Researcher: The starting design is a 67-residue minibinder against a macro domain-containing protein from Lymnaeoidea.

Target sequence: MELAIKNSDLFLCNESISLAHCVSEDLTMGKGIAVEFKKRFGKVEELKQQKAMVGQVAKLKVGDRHVYYLVTKEKHNDKPNITTLKFCLREMRDHCVAHGINELAMPKIGCGLDGLAWEDVQKLIITVFKETNIKVTIYDI

Starting binder: QEEEIRIYLFADNLEELPIVEAAIADIRRMADRRGFRVEIEERSHRDVAFPSDDDRYYTFRVTISRR

Predicted structure:
Amino acid sequence: MELAIKNSDLFLCNESISLAHCVSEDLTMGKGIAVEFKKRFGKVEELKQQKAMVGQVAKLKVGDRHVYYLVTKEKHNDKPNITTLKFCLREMRDHCVAHGINELAMPKIGCGLDGLAWEDVQKLIITVFKETNIKVTIYDI
Amino acid sequence: QEEEIRIYLFADNLEELPIVEAAIADIRRMADRRGFRVEIEERSHRDVAFPSDDDRYYTFRVTISRR
Repeated sequence: MELAIKNSDLFLCNESISLAHCVSEDLTMGKGIAVEFKKRFGKVEELKQQKAMVGQVAKLKVGDRHVYYLVTKEKHNDKPNITTLKFCLREMRDHCVAHGINELAMPKIGCGLDGLAWEDVQKLIITVFKETNIKVTIYDI
Repeated sequence: QEEEIRIYLFADNLEELPIVEAAIADIRRMADRRGFRVEIEERSHRDVAFPSDDDRYYTFRVTISRR
């Protein structure tokens, strides 16, 4: 695996690169970068029908790109913990391997408003993806 | 009158599964004693990074509500 950090807007990455971000089980997407994901990709009812629970991942396919919705908390005002993020990341990794996806772009997931320390999240990403050929790029402004 | 309460539990592998199942069984016994309804939803996933015959990980949602 490869991990890179870029100081750039996530949504300016190549449209063929798959995306990921964290959401609550209620799929409110009312704050932070989730607002842009909801605005740009919509399809909230399709995501709800997948019935992803905390620790799981809802998914959209947009052309050749996959958009991953990591369900890290039950309600939009909750805080995630590192264990729920771990299980979300494992499911996303497994889906990427099964579908031949070799690149992921994401923000500093679980950090900021969600309160996880980036050092812990970065270590977790490396651990979960280390046995894969996937390039993970973190977009931080 | 309380709403539904949801508890999420996770097992990293088959070795941890009995420990998590025992914790869920304890939750069910406590809830049953108090007359609450308990629903258990399990999801299992194959671990493709470390494949072996039965490598899986597990996510549980335990929902407790009034009958």

How does it sit?

Modeller: All structures and changes in binding here are predicted, not measured. The binder presents three strands and their loops, with its helix away from the interface. On strand 1, Y8 and F10 cover target V54 and its surroundings, while Y57 on strand 3 lies against target F87 and R90. Binder D12 and D47 form salt bridges with the basic side chains of a target helix.

Researcher: What happens with R6N and D26A?

Modeller: The variant outperforms the start in silico and becomes the running best. On strand 1, a salt bridge to target E74 gives way to a hydrogen bond from the shorter asparagine, so a neutral partner seems acceptable there. Binder position 26, in the helix, has no lasting target contact either way. Either mutation could supply the gain.

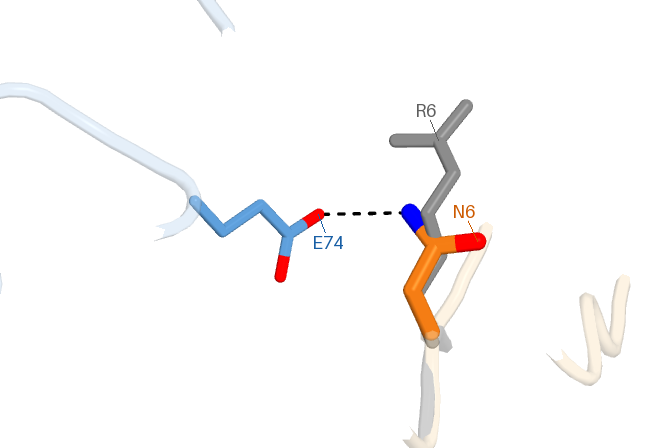
R6N beside target E74, with the old side chain gray, the new one orange and the target blue. Each close-up shows one of several predicted models, with close polar atoms joined by dashes; some don't hold up in repeat predictions, and the text doesn't count them.

Researcher: And I24A, R46P, V48P and I64A together?

Modeller: They are predicted to destabilize the complex severely, leaving no reliable placement. Binder V48 rested against target D94 and V97 and hydrogen-bonded to D94 through its backbone, while R46 only grazed D94. Prolines lack a backbone NH and may distort this stretch. Neither isoleucine contacted the target, but trimming them could loosen the fold.

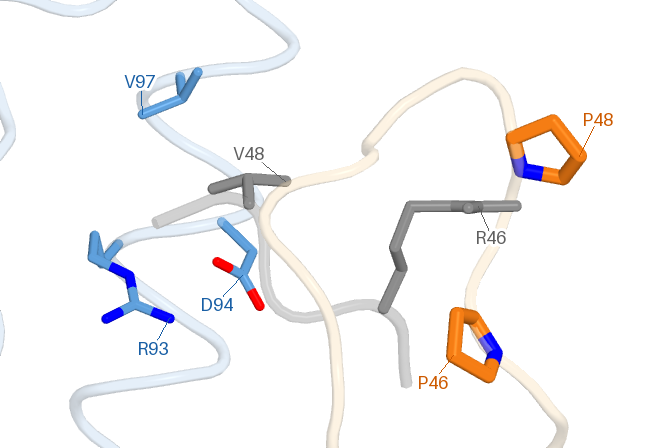
V48P and R46P laid onto the earlier design's pose, near target R93, D94 and V97.

Researcher: How about V48I, A49N, F60W and R61K?

Modeller: This variant underperforms badly in silico, and its position is uncertain. It alters the binder loop facing target R93, D94 and V97, and enlarges F60, which brushed target M53. Lysine keeps R61's charge but may not reproduce its salt bridge to target E25. The effects cannot be separated.

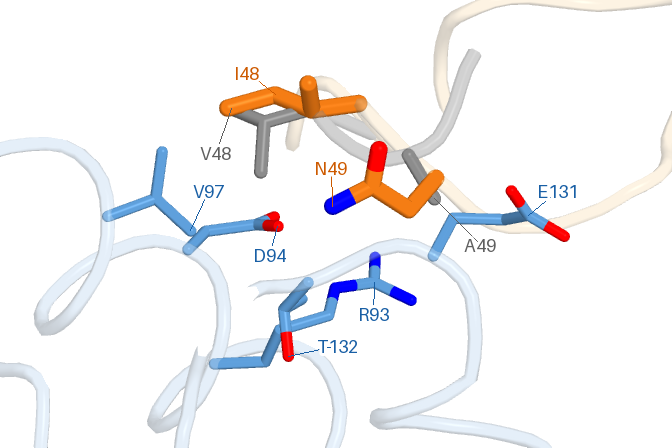
V48I and A49N near target R93, D94, V97, E131 and T132.

Researcher: What of D12S, D47M, Y57W and T59S?

Modeller: A large destabilization is predicted, with no dependable pose. Binder D12 paired with target K86 and R90, and D47 with R90 and R93, so losing both acids plausibly costs much. Tryptophan also lacks Y57's hydroxyl, a likely part of its hydrogen bonding around target D94, and serine offers target M53 less surface than T59 did.

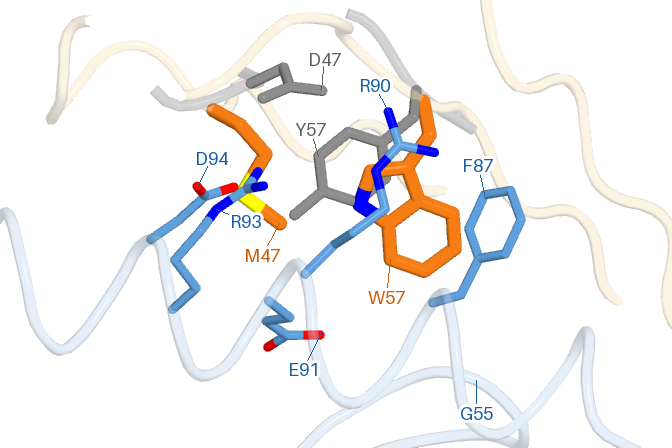
Y57W and D47M laid onto the earlier design's pose, near target F87, R90, E91, R93 and D94.

Researcher: What does E41V do alone?

Modeller: It underperforms the running best in silico, and the binder's placement becomes doubtful. E41, on strand 2, only skimmed target M53, so its contacts do not explain the loss.

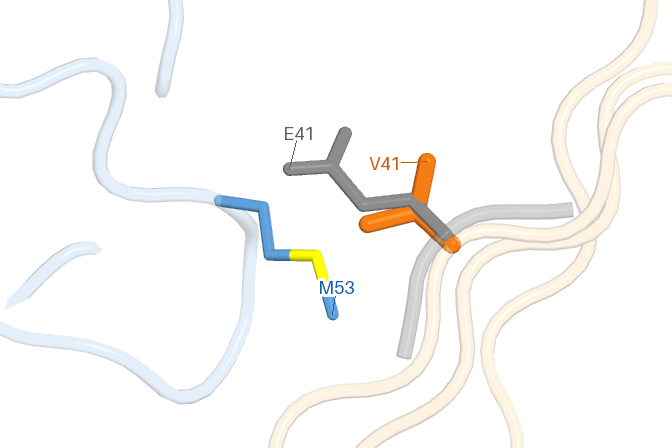
E41V beside target M53.

Researcher: And T59V?

Modeller: It is predicted to destabilize the complex sharply, with no convincing pose. T59, on strand 3, lay against target M53, and valine merely replaces its hydroxyl with a methyl. That polar group may matter, although it had no evident hydrogen bond to the target.

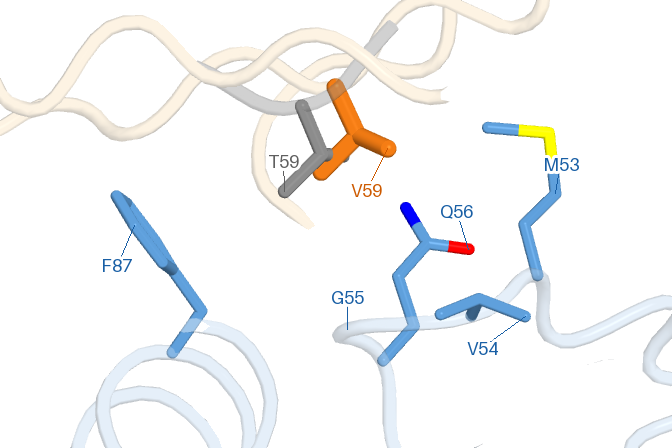
T59V near target M53, V54, G55, Q56 and F87.

Researcher: Take E3R, R29A, V48P and A49L.

Modeller: In silico the set underperforms, and docking is uncertain. Binder E3 and R29 had no stable target contacts. The loop is the likelier cause, since proline again disturbs V48's backbone link to target D94 and leucine adds bulk by target R93, but neither is isolated.

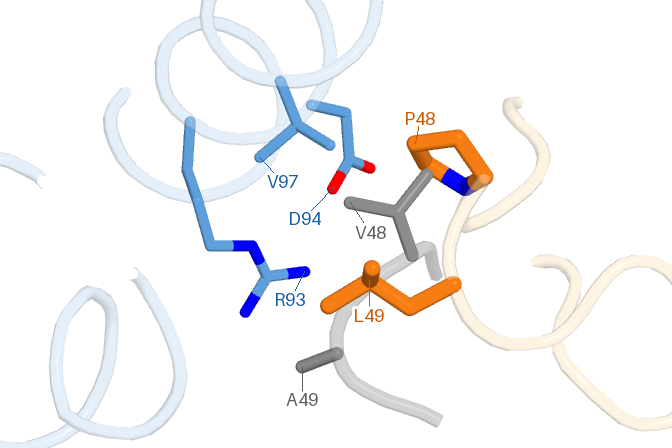
V48P and A49L near target R93, D94 and V97.

Researcher: What about A49V?

Modeller: That mutation is predicted to stabilize the complex and joins the running best. Alanine hardly reached target R93, whereas valine sits against both R93 and E131. A compact hydrophobic group probably fills space along their side-chain carbons. Asparagine and leucine came with other mutations here, so their own effects are unknown.

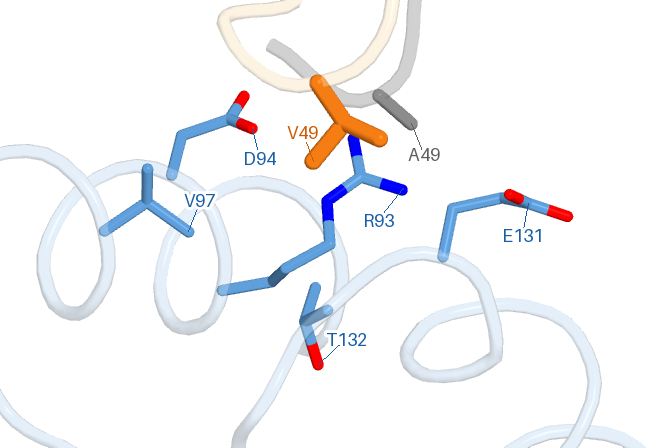
A49V among target R93, D94, V97, E131 and T132.

Researcher: How do E3R, I24A, R28A and V48P fare?

Modeller: They underperform heavily in silico, without a trustworthy pose. Of the four binder residues, only V48 engaged the target, at D94 and V97. Every variant with proline there has lost ground, which suggests the loop needs its original backbone, though other mutations always came along.

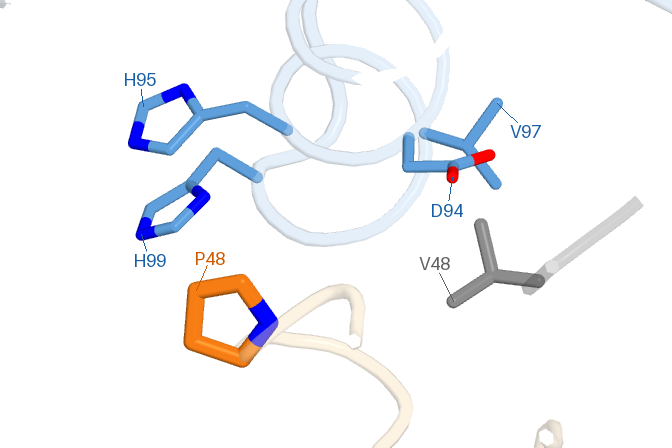
V48P laid onto the earlier design's pose, near target D94, H95, V97 and H99.

Researcher: And L14N, F50S, Y58F and S65E?

Modeller: The variant outperforms by a wide margin in silico, and all four mutations carry forward. The contacts do not say why. F50S gives up the loop's phenylalanine contact with target E131, binder position 58 still just brushes target F87, and positions 14 and 65 stay clear. An effect on the binder's own conformation is possible.

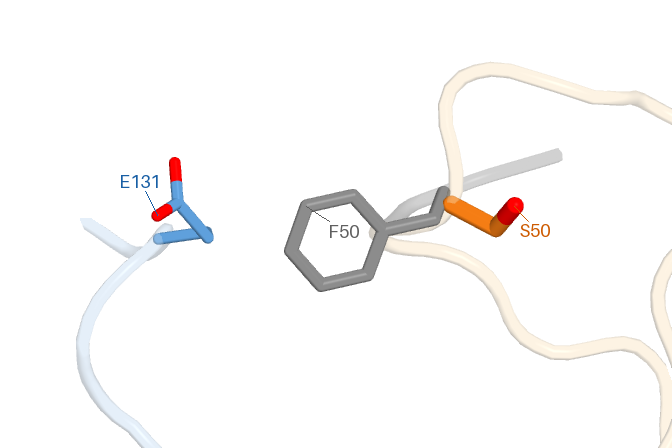
F50S beside target E131.

Researcher: What comes of E3R, R29A, M30A and Y57E?

Modeller: The complex is predicted to be strongly destabilized, and the pose is unresolved. Only Y57 met the target, lying against F87, R90 and D94 and hydrogen-bonding to D94 and the backbone of R90 and E91. Glutamate removes the ring and puts negative charge near target acids, making it the likeliest cause, though unproven.

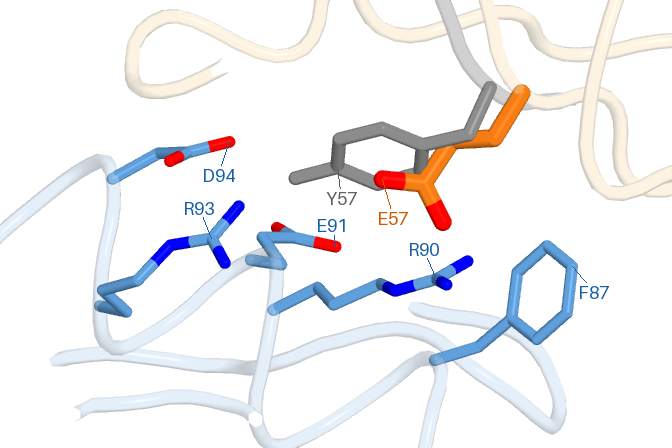
Y57E among target F87, R90, E91, R93 and D94.

Researcher: What about A25E with M30A?

Modeller: Predicted binding is essentially unchanged, so the running best stays. Both sit in the binder's helix, with no persistent target contact before or after. This makes M30A a less likely cause of the preceding loss.

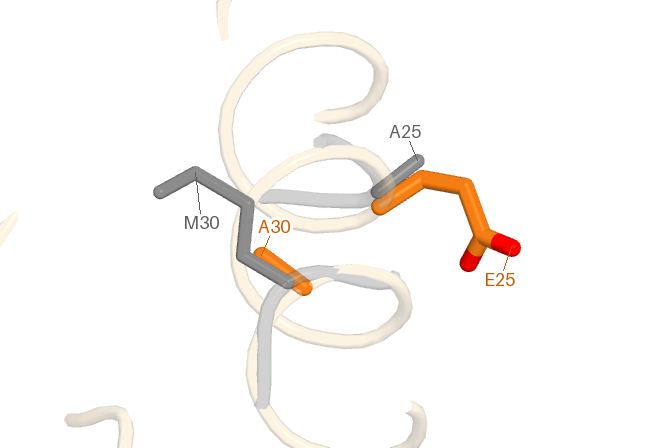
A25E and M30A, with no target residue close enough to draw.

Researcher: And Y8A with F10A?

Modeller: The pair is predicted to destabilize the complex greatly, and no credible pose remains. Binder Y8 hydrogen-bonded to target E25 and leaned on V54 and E74. F10 covered target V54, G55, T83, T84 and F87. Alanines cannot fill that space, so at least one ring appears to be an anchor.

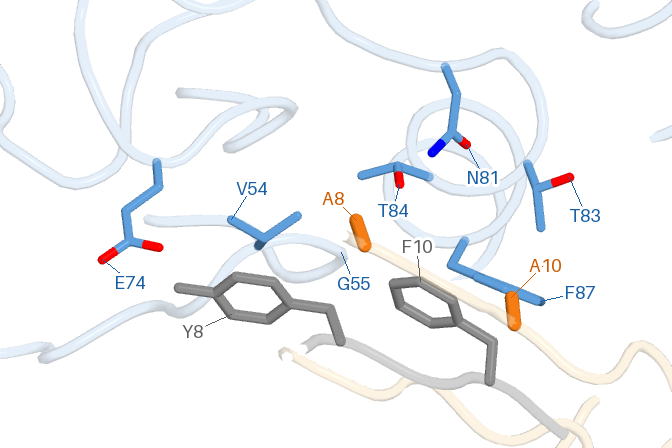
F10A and Y8A near target V54, G55, E74, T83, T84 and F87.

Researcher: How about N6L, D12S, E41F and F60H?

Modeller: This combination falls far behind in silico, underperforming with no settled placement. Leucine cannot make N6's side-chain hydrogen bond to target E74, and serine cannot keep D12's salt bridges to target K86 and R90. Binder E41 and F60 only grazed target M53. Both variants containing D12S lose heavily, which implicates it without isolating it.

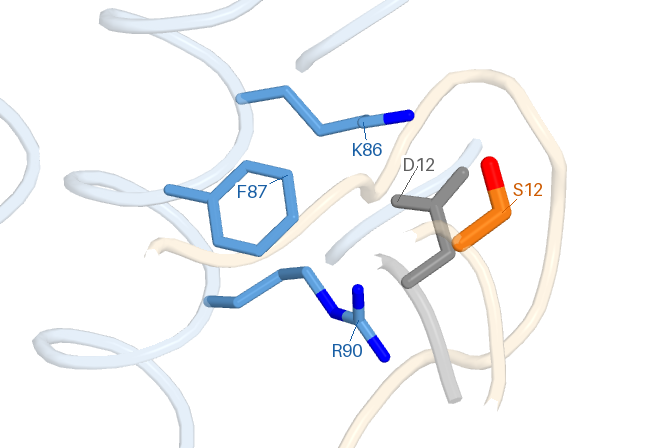
D12S laid onto the earlier design's pose, near target K86, F87 and R90.

Researcher: What do E4R and I24A do?

Modeller: They leave the predicted stability about level and are not kept. Neither binder position, on strand 1 or in the helix, holds a target contact before or after. I24A alone therefore seems unlikely to explain the earlier losses that included it.

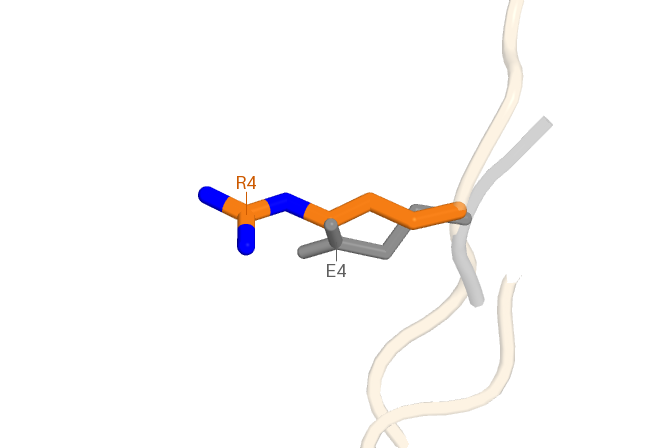
E4R, with no target residue close enough to draw.

Researcher: And I64A by itself?

Modeller: It underperforms in silico and is dropped. Neither side chain at this strand 3 position engages the target, so contacts offer no explanation. Isoleucine may support the fold that presents the strands.

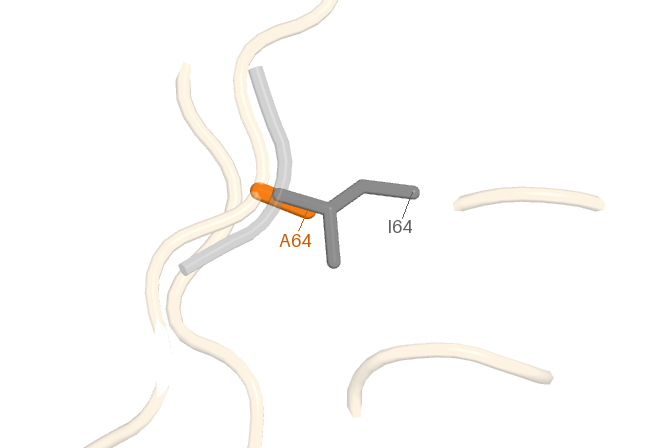
I64A, with no target residue close enough to draw.

Researcher: Which design is best overall?

Modeller: The one carrying R6N, L14N, D26A, A49V, F50S, Y58F and S65E. It far outperforms the start in silico, with a confidently modelled interface.

Final binder: QEEEINIYLFADNNEELPIVEAAIAAIRRMADRRGFRVEIEERSHRDVVSPSDDDRYFTFRVTIERR

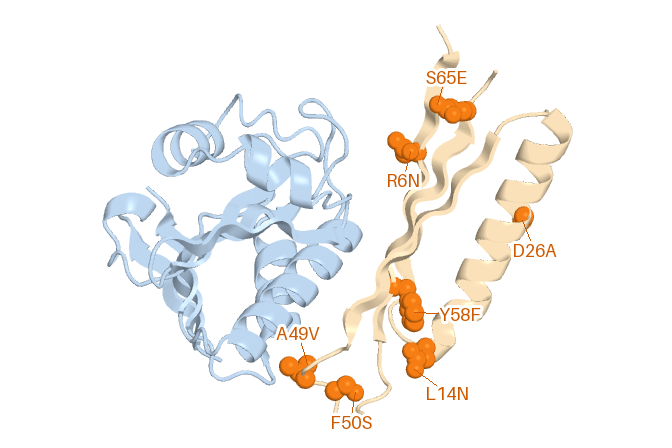
The whole final complex, with the target pale blue, the binder pale orange and side chains that differ from the start as orange spheres.

Researcher: So what does this target want from a binder?

Modeller: The predictions favor aromatic binder residues at 8 and 10 over the patch around target V54, and tyrosine at 57 against target F87, R90 and D94. They favor aspartates at 12 and 47 facing target K86, R90 and R93, and valines at 48 and 49 beside target V97 and R93. The best design also keeps asparagine at 6 for target E74, R61 for target E25, R43 and H45 by target Q56, and T59 against target M53.

They disfavor stripping those rings or acids, and prolines at 46 or 48, though that evidence comes from combined mutations. T59V, E41V and I64A each lose on their own in silico, so neither a similar shape nor a lack of target contact makes a mutation safe.